# A nanobody against peptidyl-prolyl cis-trans isomerase

The nanobody covered an aromatic pocket on its target, a peptidyl-prolyl cis-trans isomerase, together with the surrounding rim. Strands and a short helix lined the pocket, while the loops around it offered hydrophobic patches and exposed backbone. All structures and binding effects described here were computed, and none was measured.

Target sequence: MALEITEHHTPTDGAEAKNGDTVSVHYTGTLTDGTVFDSSAGRQPISFTLGAGQVIKGWDQGLLGMRIGGKRTLTIGHELAYGEAGFPGAIPPRATLIFDVELVGIN

Starting nanobody: QLQLVESGGGLVQAGGSLRLSCTASGSTNNMGWFRQGPGKEREFVAVITRVNGRAYYVDSVKGRFTISRDNAKNTLYLQMNSLKSEDTAVYYCAAINFYLWGGYFYWGKGTRVTVSS

This is the structural model for those sequences.
Amino acid sequence: MALEITEHHTPTDGAEAKNGDTVSVHYTGTLTDGTVFDSSAGRQPISFTLGAGQVIKGWDQGLLGMRIGGKRTLTIGHELAYGEAGFPGAIPPRATLIFDVELVGIN
Amino acid sequence: QLQLVESGGGLVQAGGSLRLSCTASGSTNNMGWFRQGPGKEREFVAVITRVNGRAYYVDSVKGRFTISRDNAKNTLYLQMNSLKSEDTAVYYCAAINFYLWGGYFYWGKGTRVTVSS
């Protein structure tokens, strides 16, 4: 499986995020060498429709089932992110991406 | 919703310099420059991350181009030195978020740079 999920905080109350929900997320993304390439730190959370292909596949898969307040680390193989090509200059070819995520809103 | 407006393009002789600007209508995350030469596909030029201000460049412009940003003015810059005829292109500003599928969601309309011999 090209996606590994580590739960850091798993609330037991509230709705679980499911495909079709609009979710709001705080995140920090790093490469395996520790380089931070993207983050919502000091900014508003980002919002998108889960399961709609608006985000990389590792996010659409890795955020399912989270409840508000939940925290996960998503370790995403390149197949579920930027693939063989990467993103010139910023994301190397075949890069594994590591995202610390916190779900802060559903709908 | 988010709007990006480039400026600073023009005609310049080879070896010359230009500074491109891109003003965003609101706060942005990572930003970058792309270019499209005549009859070519749009290609990556440079990106600057928001979180630590790190800049990345395509090899053909390293040492000649410098990307920078002024967050107080919501403005991205590209300083282009030692220009060559192959740098002739329409230059596009982009807002970049690496969690998004399909890359960039916000593009400017472009500013034309022509480098003459």
């Amino acid at each position: 499986m090209a996606l590994e999920i580590t739960e850091h905080h798993t609330p037991t109350d509230g709705a679980e995020a499911k495909n079709g929900d609009t979710v709001s997320v705080h995140y920090t993304g790093t490469l395996t060498d520790g380089t931070v390439f993207d983050s919502s730190a000091g900014r508003q959370p980002i919002s998108f429709t889960l399961g709609a292909g608006q985000v990389i596949k590792g996010w659409d898969q890795g955020l399912l089932g989270m409840r508000i307040g939940g925290k996960r680390t998503l370790t995403i193989g390149h197949e579920l992110a930027y693939g063989e090509a990467g993103f010139p200059g910023a994301i190397p070819p075949r890069a594994t991406l590591i995202f610390d995520v916190e779900l802060v809103g559903i709908n | 919703q988010l709007q990006l407006v480039e400026s600073g393009g023009g005609l310049v002789q080879a070896g010359g310099s230009l500074r491109l600007s891109c003003t965003a209508s609101g706060s942005t995350n990572n930003m970058g420059w792309f270019r499209q030469g005549p009859g070519k596909e749009r290609e990556f030029v440079a990106v600057i991350t928001r979180v630590n201000g790190r800049a990345y460049y395509v090899d053909s412009v390293k040492g000649r181009f410098t990307i920078s940003r002024d967050n107080a003015k919501n403005t991205l810059y590209l300083q282009m030195n030692s220009l060559k005829s192959e740098d002739t292109a329409v230059y596009y500003c982009a807002a970049i978020n690496f969690y998004l599928w399909g890359g960039y969601f916000y593009w400017g309309k472009g500013t034309r740079v022509t480098v003459s011999s």

Residues are numbered sequentially along each chain, without an antibody numbering scheme. Every mutation was in the binder, and each variant was compared with its parent, the best design at that point.

## The pocket and the rim beside target D38

F98->Y, in CDR3, was strongly disfavored by the calculation. In the parent, binder F98 sat among target F37, D38, Y82, F87, A90 and I91, and its backbone hydrogen-bonded to D38 and Y82. The variant had no reliable binding pose. Tyrosine adds only a hydroxyl, so this largely hydrophobic site probably lacked either room or a partner for that group.

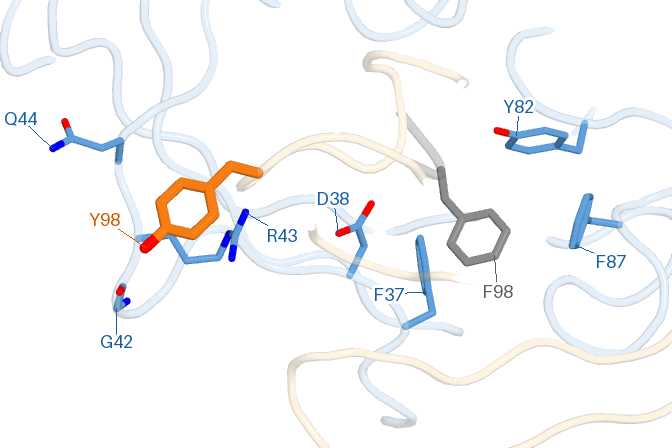
F98->Y laid onto the parent's pose near target F37, D38, Y82 and F87, with the old side chain gray, the new one orange and target residues blue. Here and below, any dashes link polar atoms that lie close in one sampled model; the text goes by what most predictions agree on, which may be fewer bonds.

With N52->P, in CDR2, computed binding fell sharply. Binder N52 had hydrogen-bonded to the backbone of target V36, and the proline variant could not be placed with confidence. Proline cannot donate that bond and also restricts the backbone, either of which may have unsettled the loop.

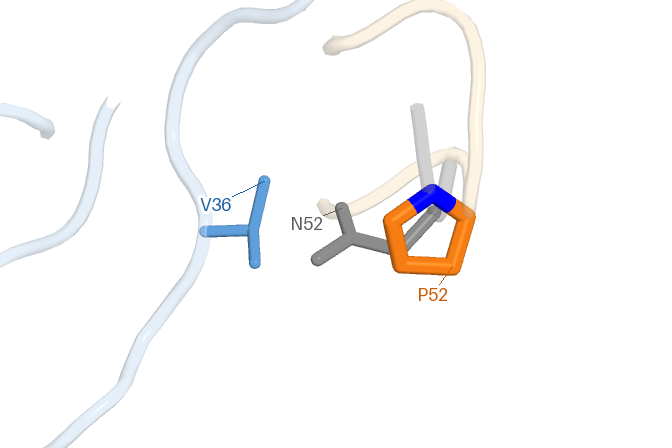
N52->P laid onto the parent's pose, beside target V36.

S27->Q, in CDR1, lowered computed binding. The binder's serine had only grazed target R43, yet the glutamine variant had no dependable pose. So slight a contact did not explain the loss.

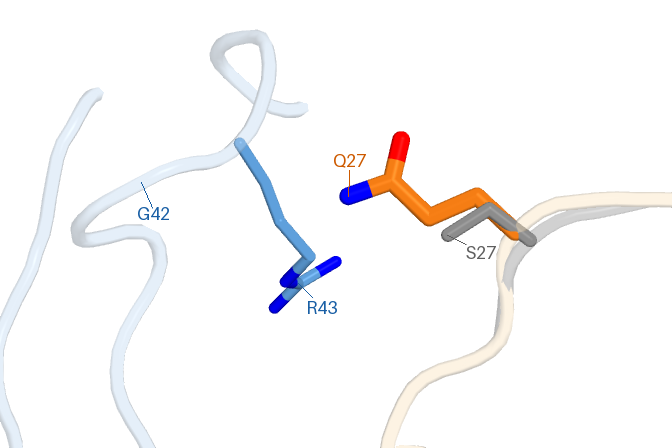
S27->Q with target G42 and R43.

The double mutation N29->D/Y99->K was heavily disfavored by the calculation. Binder N29 had hydrogen-bonded to target Y27 and D38. Binder Y99 had rested against target Y27, I46 and W59 and made a backbone-to-backbone bond with I56. No trustworthy pose remained. A carboxylate beside target D38 and a charged amine in the hydrophobic pocket were both plausible causes, but their effects could not be separated.

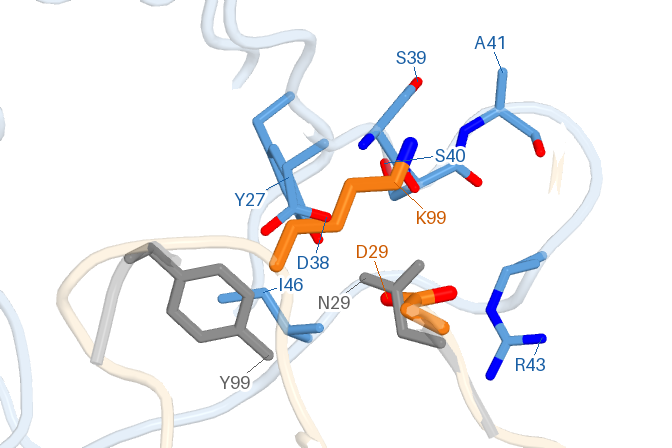
N29->D/Y99->K laid onto the parent's pose, with target Y27, D38, R43 and I46.

## The loop carrying target G89 and A90

T49->F/Y56->H, in and just after CDR2, raised computed binding, and this variant became the parent. Binder T49 had only brushed target F37, whereas the phenylalanine lay against target A90. Binder Y56 had covered target G89 and A90; the histidine stayed against G89 and added a hydrogen bond to its backbone. Binder Y99 also picked up contact with target V55. Glycine and alanine leave their backbone accessible, which may suit a hydrophobic neighbor combined with a small polar ring, though neither mutation could be credited alone.

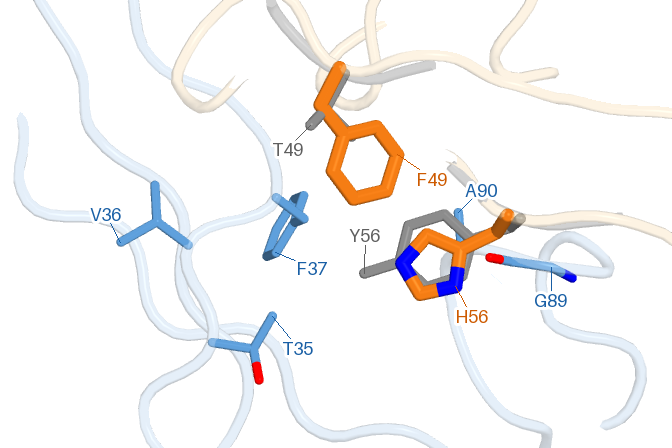
T49->F/Y56->H with target V36, F37, G89 and A90.

H56->Y/F98->I sent computed binding far down. The parent's H56 had bonded to the backbone of target G89, and its F98 had nestled against target F37, D38, F87 and A90. The variant had no convincing pose. Tyrosine may have forfeited the histidine's bond, and branched isoleucine may have filled an aromatic site poorly. The share due to each was unknown.

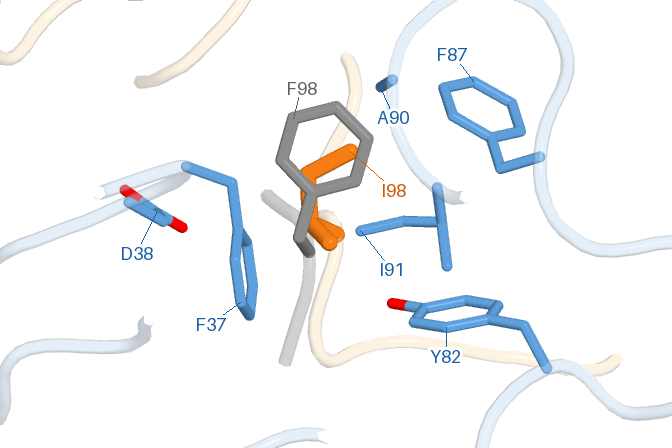
F98->I among target F37, D38, Y82, F87, A90 and I91.

## The D38 strand and the pocket lining

The calculation strongly disfavored N29->E/V51->H. Binder N29 had bonded to target Y27 and D38, while binder V51 had lightly touched target V36, D38 and S39. The variant could not be positioned reliably. Like the earlier aspartate, glutamate may have been repelled by target D38, but both acids came with a second mutation, and here the larger histidine could also have crowded the rim.

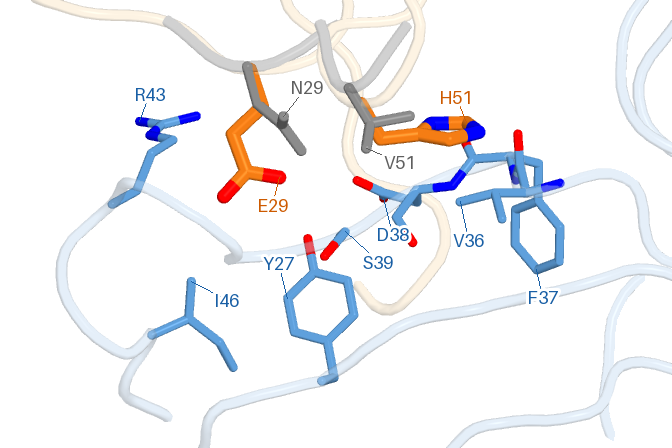
N29->E/V51->H laid onto the parent's pose, with target Y27, V36, D38 and S39.

L100->N, in CDR3, brought computed binding down. Both residues hydrogen-bonded to target Y82 through their backbone, and the asparagine added a bond to the backbone of target Q54. However, neighboring binder Y99 lost its contact with target V55. The new polar bond apparently did not make up for looser packing nearby.

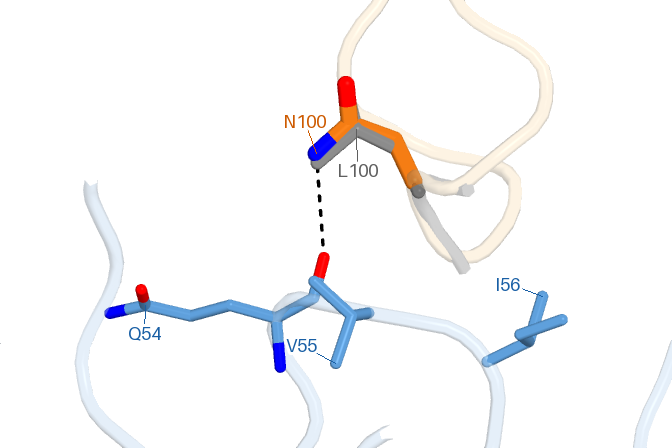
L100->N with target Q54, V55 and I56.

Y99->F caused a large drop in computed binding. The binder's tyrosine had lain against target Y27, I46, V55 and W59, and the phenylalanine variant had no reliable pose. Only the hydroxyl was removed, which suggested that it mattered. The contacts did not show why, since the hydrogen bond to target I56 came from the backbone.

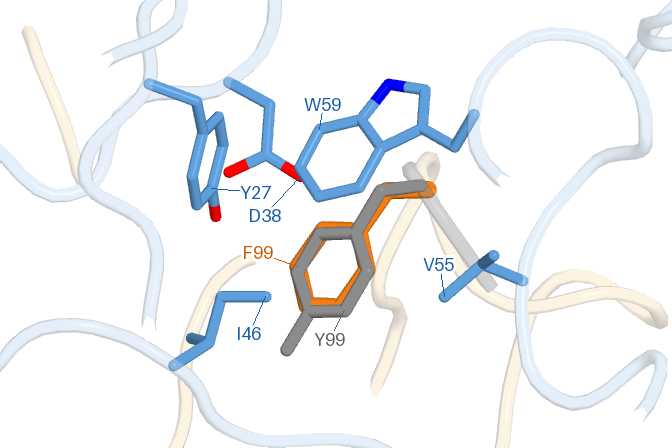
Y99->F with target Y27, I46, V55 and W59.

N30->W, in CDR1, was strongly disfavored by the calculation. In the parent, binder N30 hydrogen-bonded to target D38, as its neighbor N29 did. With tryptophan, the binder's placement became uncertain. The bulky indole probably could not reproduce the small amide's bond in the available space.

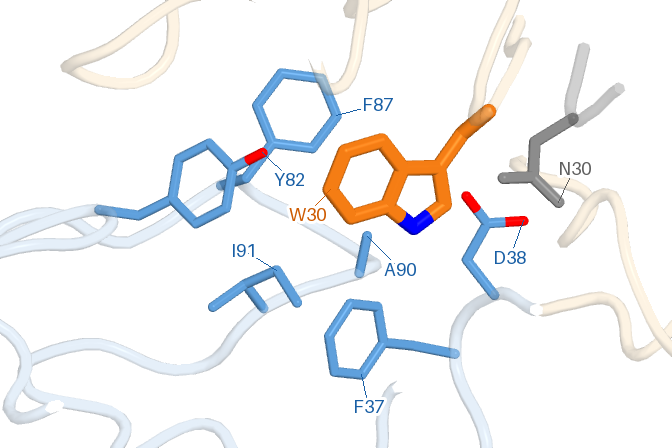
N30->W with target F37, D38, Y82 and F87.

With N30->V at the same position, computed binding dropped steeply. Valine lost the bond to target D38 and only skimmed target F37. Packing also shifted elsewhere: binder N29 and V47 gained contact with target D38 and G89, respectively, while binder F34, H56 and Y99 lost their packing against target F87, G89 and V55. Because a small replacement also fared badly, the missing hydrogen bond seemed a better explanation than bulk alone.

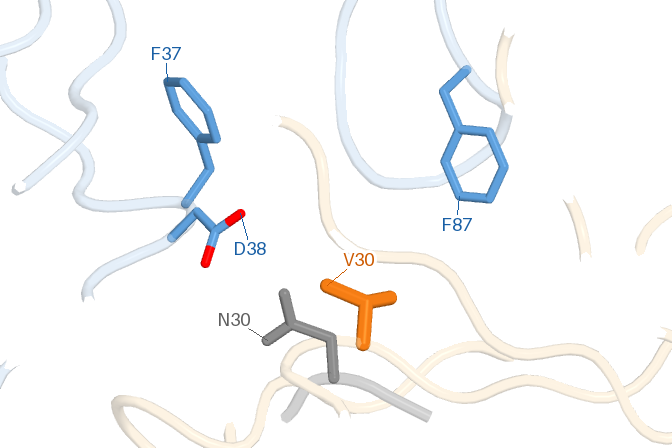
N30->V with target F37, D38 and F87.

## The flanking loops

L100->F was disfavored by the calculation. The backbone bond to target Y82 survived, but the ring added no contact, and binder Y99 again lost its packing against target V55. A polar and an aromatic replacement had now had the same effect, suggesting that leucine helped indirectly by keeping CDR3 in shape.

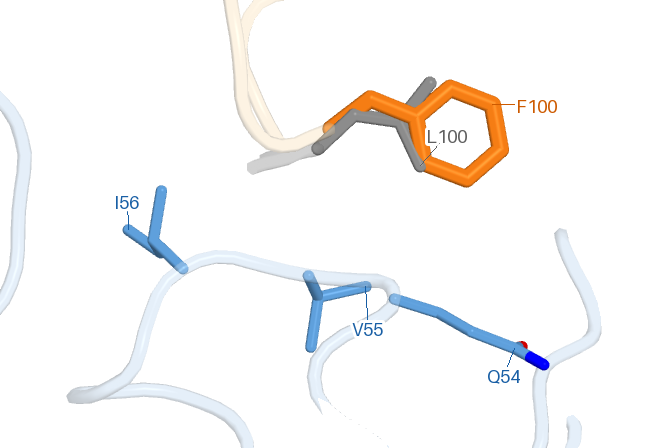
L100->F with target Q54, V55 and I56.

With F49->L, computed binding went up, and the leucine was carried forward alongside H56. The phenylalanine had pressed against target A90, whereas leucine touched target F37 and A90 only lightly. Nearby, binder V51 gained packing against target F37. A smaller hydrophobic side chain may have let CDR2 settle closer to the rim.

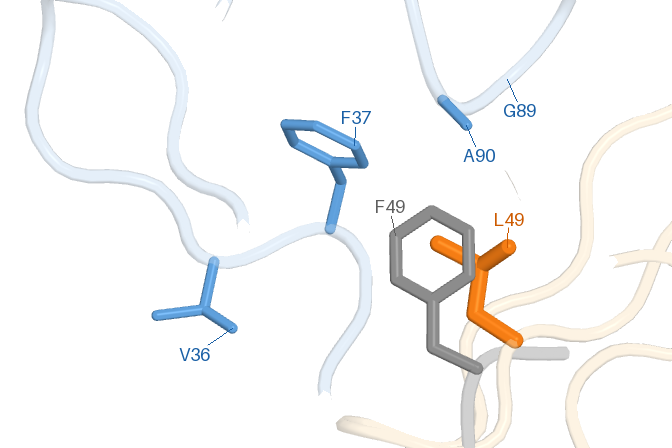
F49->L with target V36, F37, G89 and A90.

F105->Y, near the end of CDR3, left computed binding essentially unchanged, and the parent was kept. Binder F105 had leaned on target F87, but the tyrosine made no consistent target contact, and binder Y104 lost its packing against target Q54. These peripheral contacts probably contributed little.

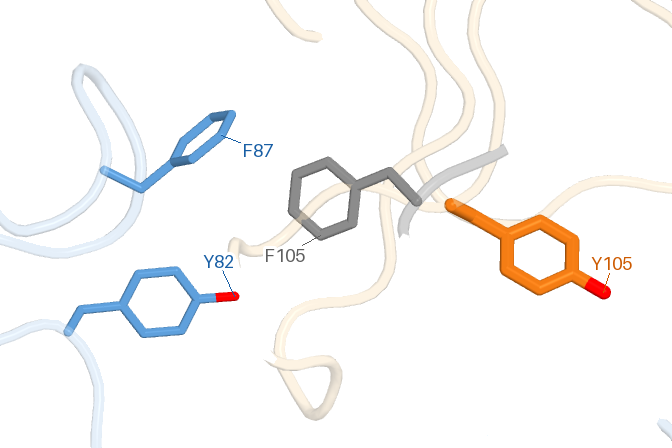
F105->Y with target Y82 and F87.

W101->R, in CDR3, was favored by the calculation and gave the next parent. Tryptophan had lain against target V55 and I56, with a backbone-to-backbone bond to target Q54. Arginine kept that bond, ran along target G53 and V55, and hydrogen-bonded to the backbone of both. This loop seemed to suit a long, flexible side chain with several donors for its carbonyls.

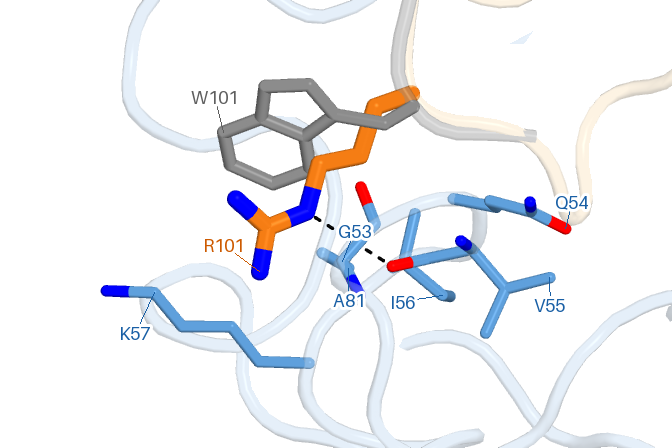
W101->R with target G53, Q54, V55 and I56.

## CDR3 and CDR1 at the pocket

Y99->L/R101->K lowered computed binding greatly. Leucine still reached target Y27, I46 and W59 and kept the backbone bond to I56, but exchanged contact with target V55 for target F99. Lysine retained only the backbone bond to target Q54, so positive charge alone did not reproduce arginine's contacts. Further away, binder N29 lost its bond to target Y27, binder N30 its bond to target D38, and binder F34 its packing against target F87. The pair appeared to loosen the interface broadly, though neither mutation was tested alone.

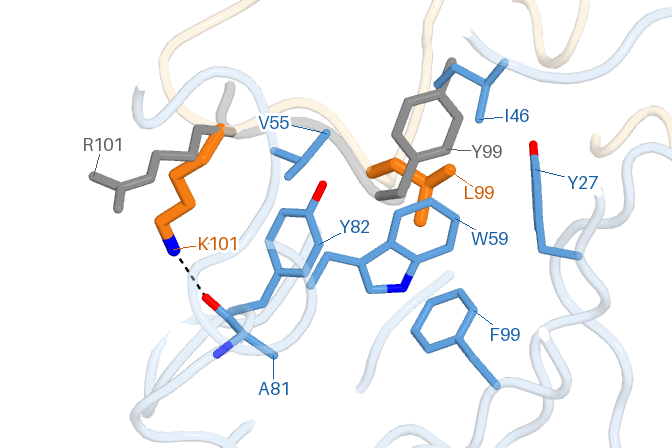
Y99->L/R101->K with target Y27, I46, V55, W59 and F99.

N30->K was heavily disfavored by the calculation. The binder's asparagine had bonded to target D38, and the lysine variant gave no dependable pose. Although lysine can pair with aspartate, this result and those for tryptophan and valine suggested that the site needed the length and bonding geometry of a short amide.

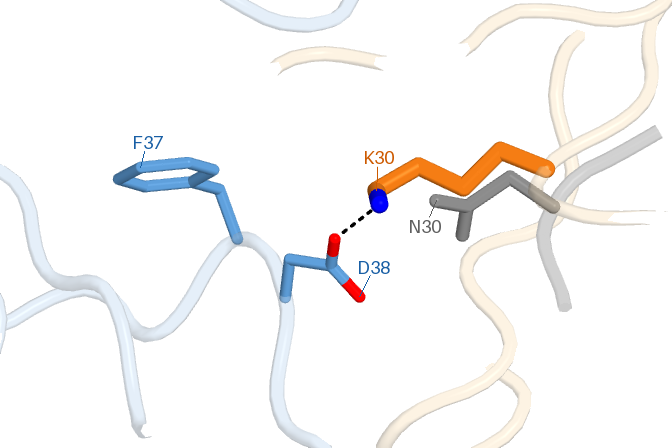
N30->K with target F37 and D38.

## The whole interface

The best design carried T49->L/Y56->H/W101->R, and its computed binding was far above that of the starting nanobody. Its interface was predicted with confidence.

Final nanobody: QLQLVESGGGLVQAGGSLRLSCTASGSTNNMGWFRQGPGKEREFVAVILRVNGRAHYVDSVKGRFTISRDNAKNTLYLQMNSLKSEDTAVYYCAAINFYLRGGYFYWGKGTRVTVSS

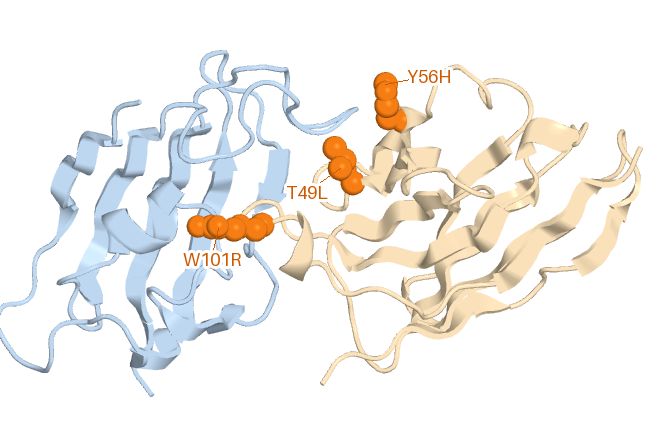
The final complex, with the target pale blue, the binder pale orange and the side chains that differ from the start as orange spheres.

## What this target wants from a binder

The predictions favored an aromatic CDR3 core, with binder F98 against target F37, Y82 and F87 and binder Y99 against target Y27, I46, V55 and W59. The rings were not interchangeable, since adding a hydroxyl to the first or removing it from the second sharply reduced computed binding. Beside them, binder L100 was preferred to asparagine or phenylalanine.

At target D38, the calculation favored the small, neutral amides of binder N29 and N30. The evidence was firmest for N30, because N29 was changed only in double mutations. Binder N52, which bonded to the backbone of target V36, was much preferred to proline.

Around the rim, the predictions favored a medium-sized hydrophobic residue at binder position 49 and side chains that bond to exposed target backbone: arginine at 101 and, less certainly, histidine at 56. Binder position 105 accepted either phenylalanine or tyrosine. On this evidence, the changes to avoid were altering either core ring, replacing N30, and introducing proline at 52 or glutamine at 27, with acids near target D38 a further likely liability.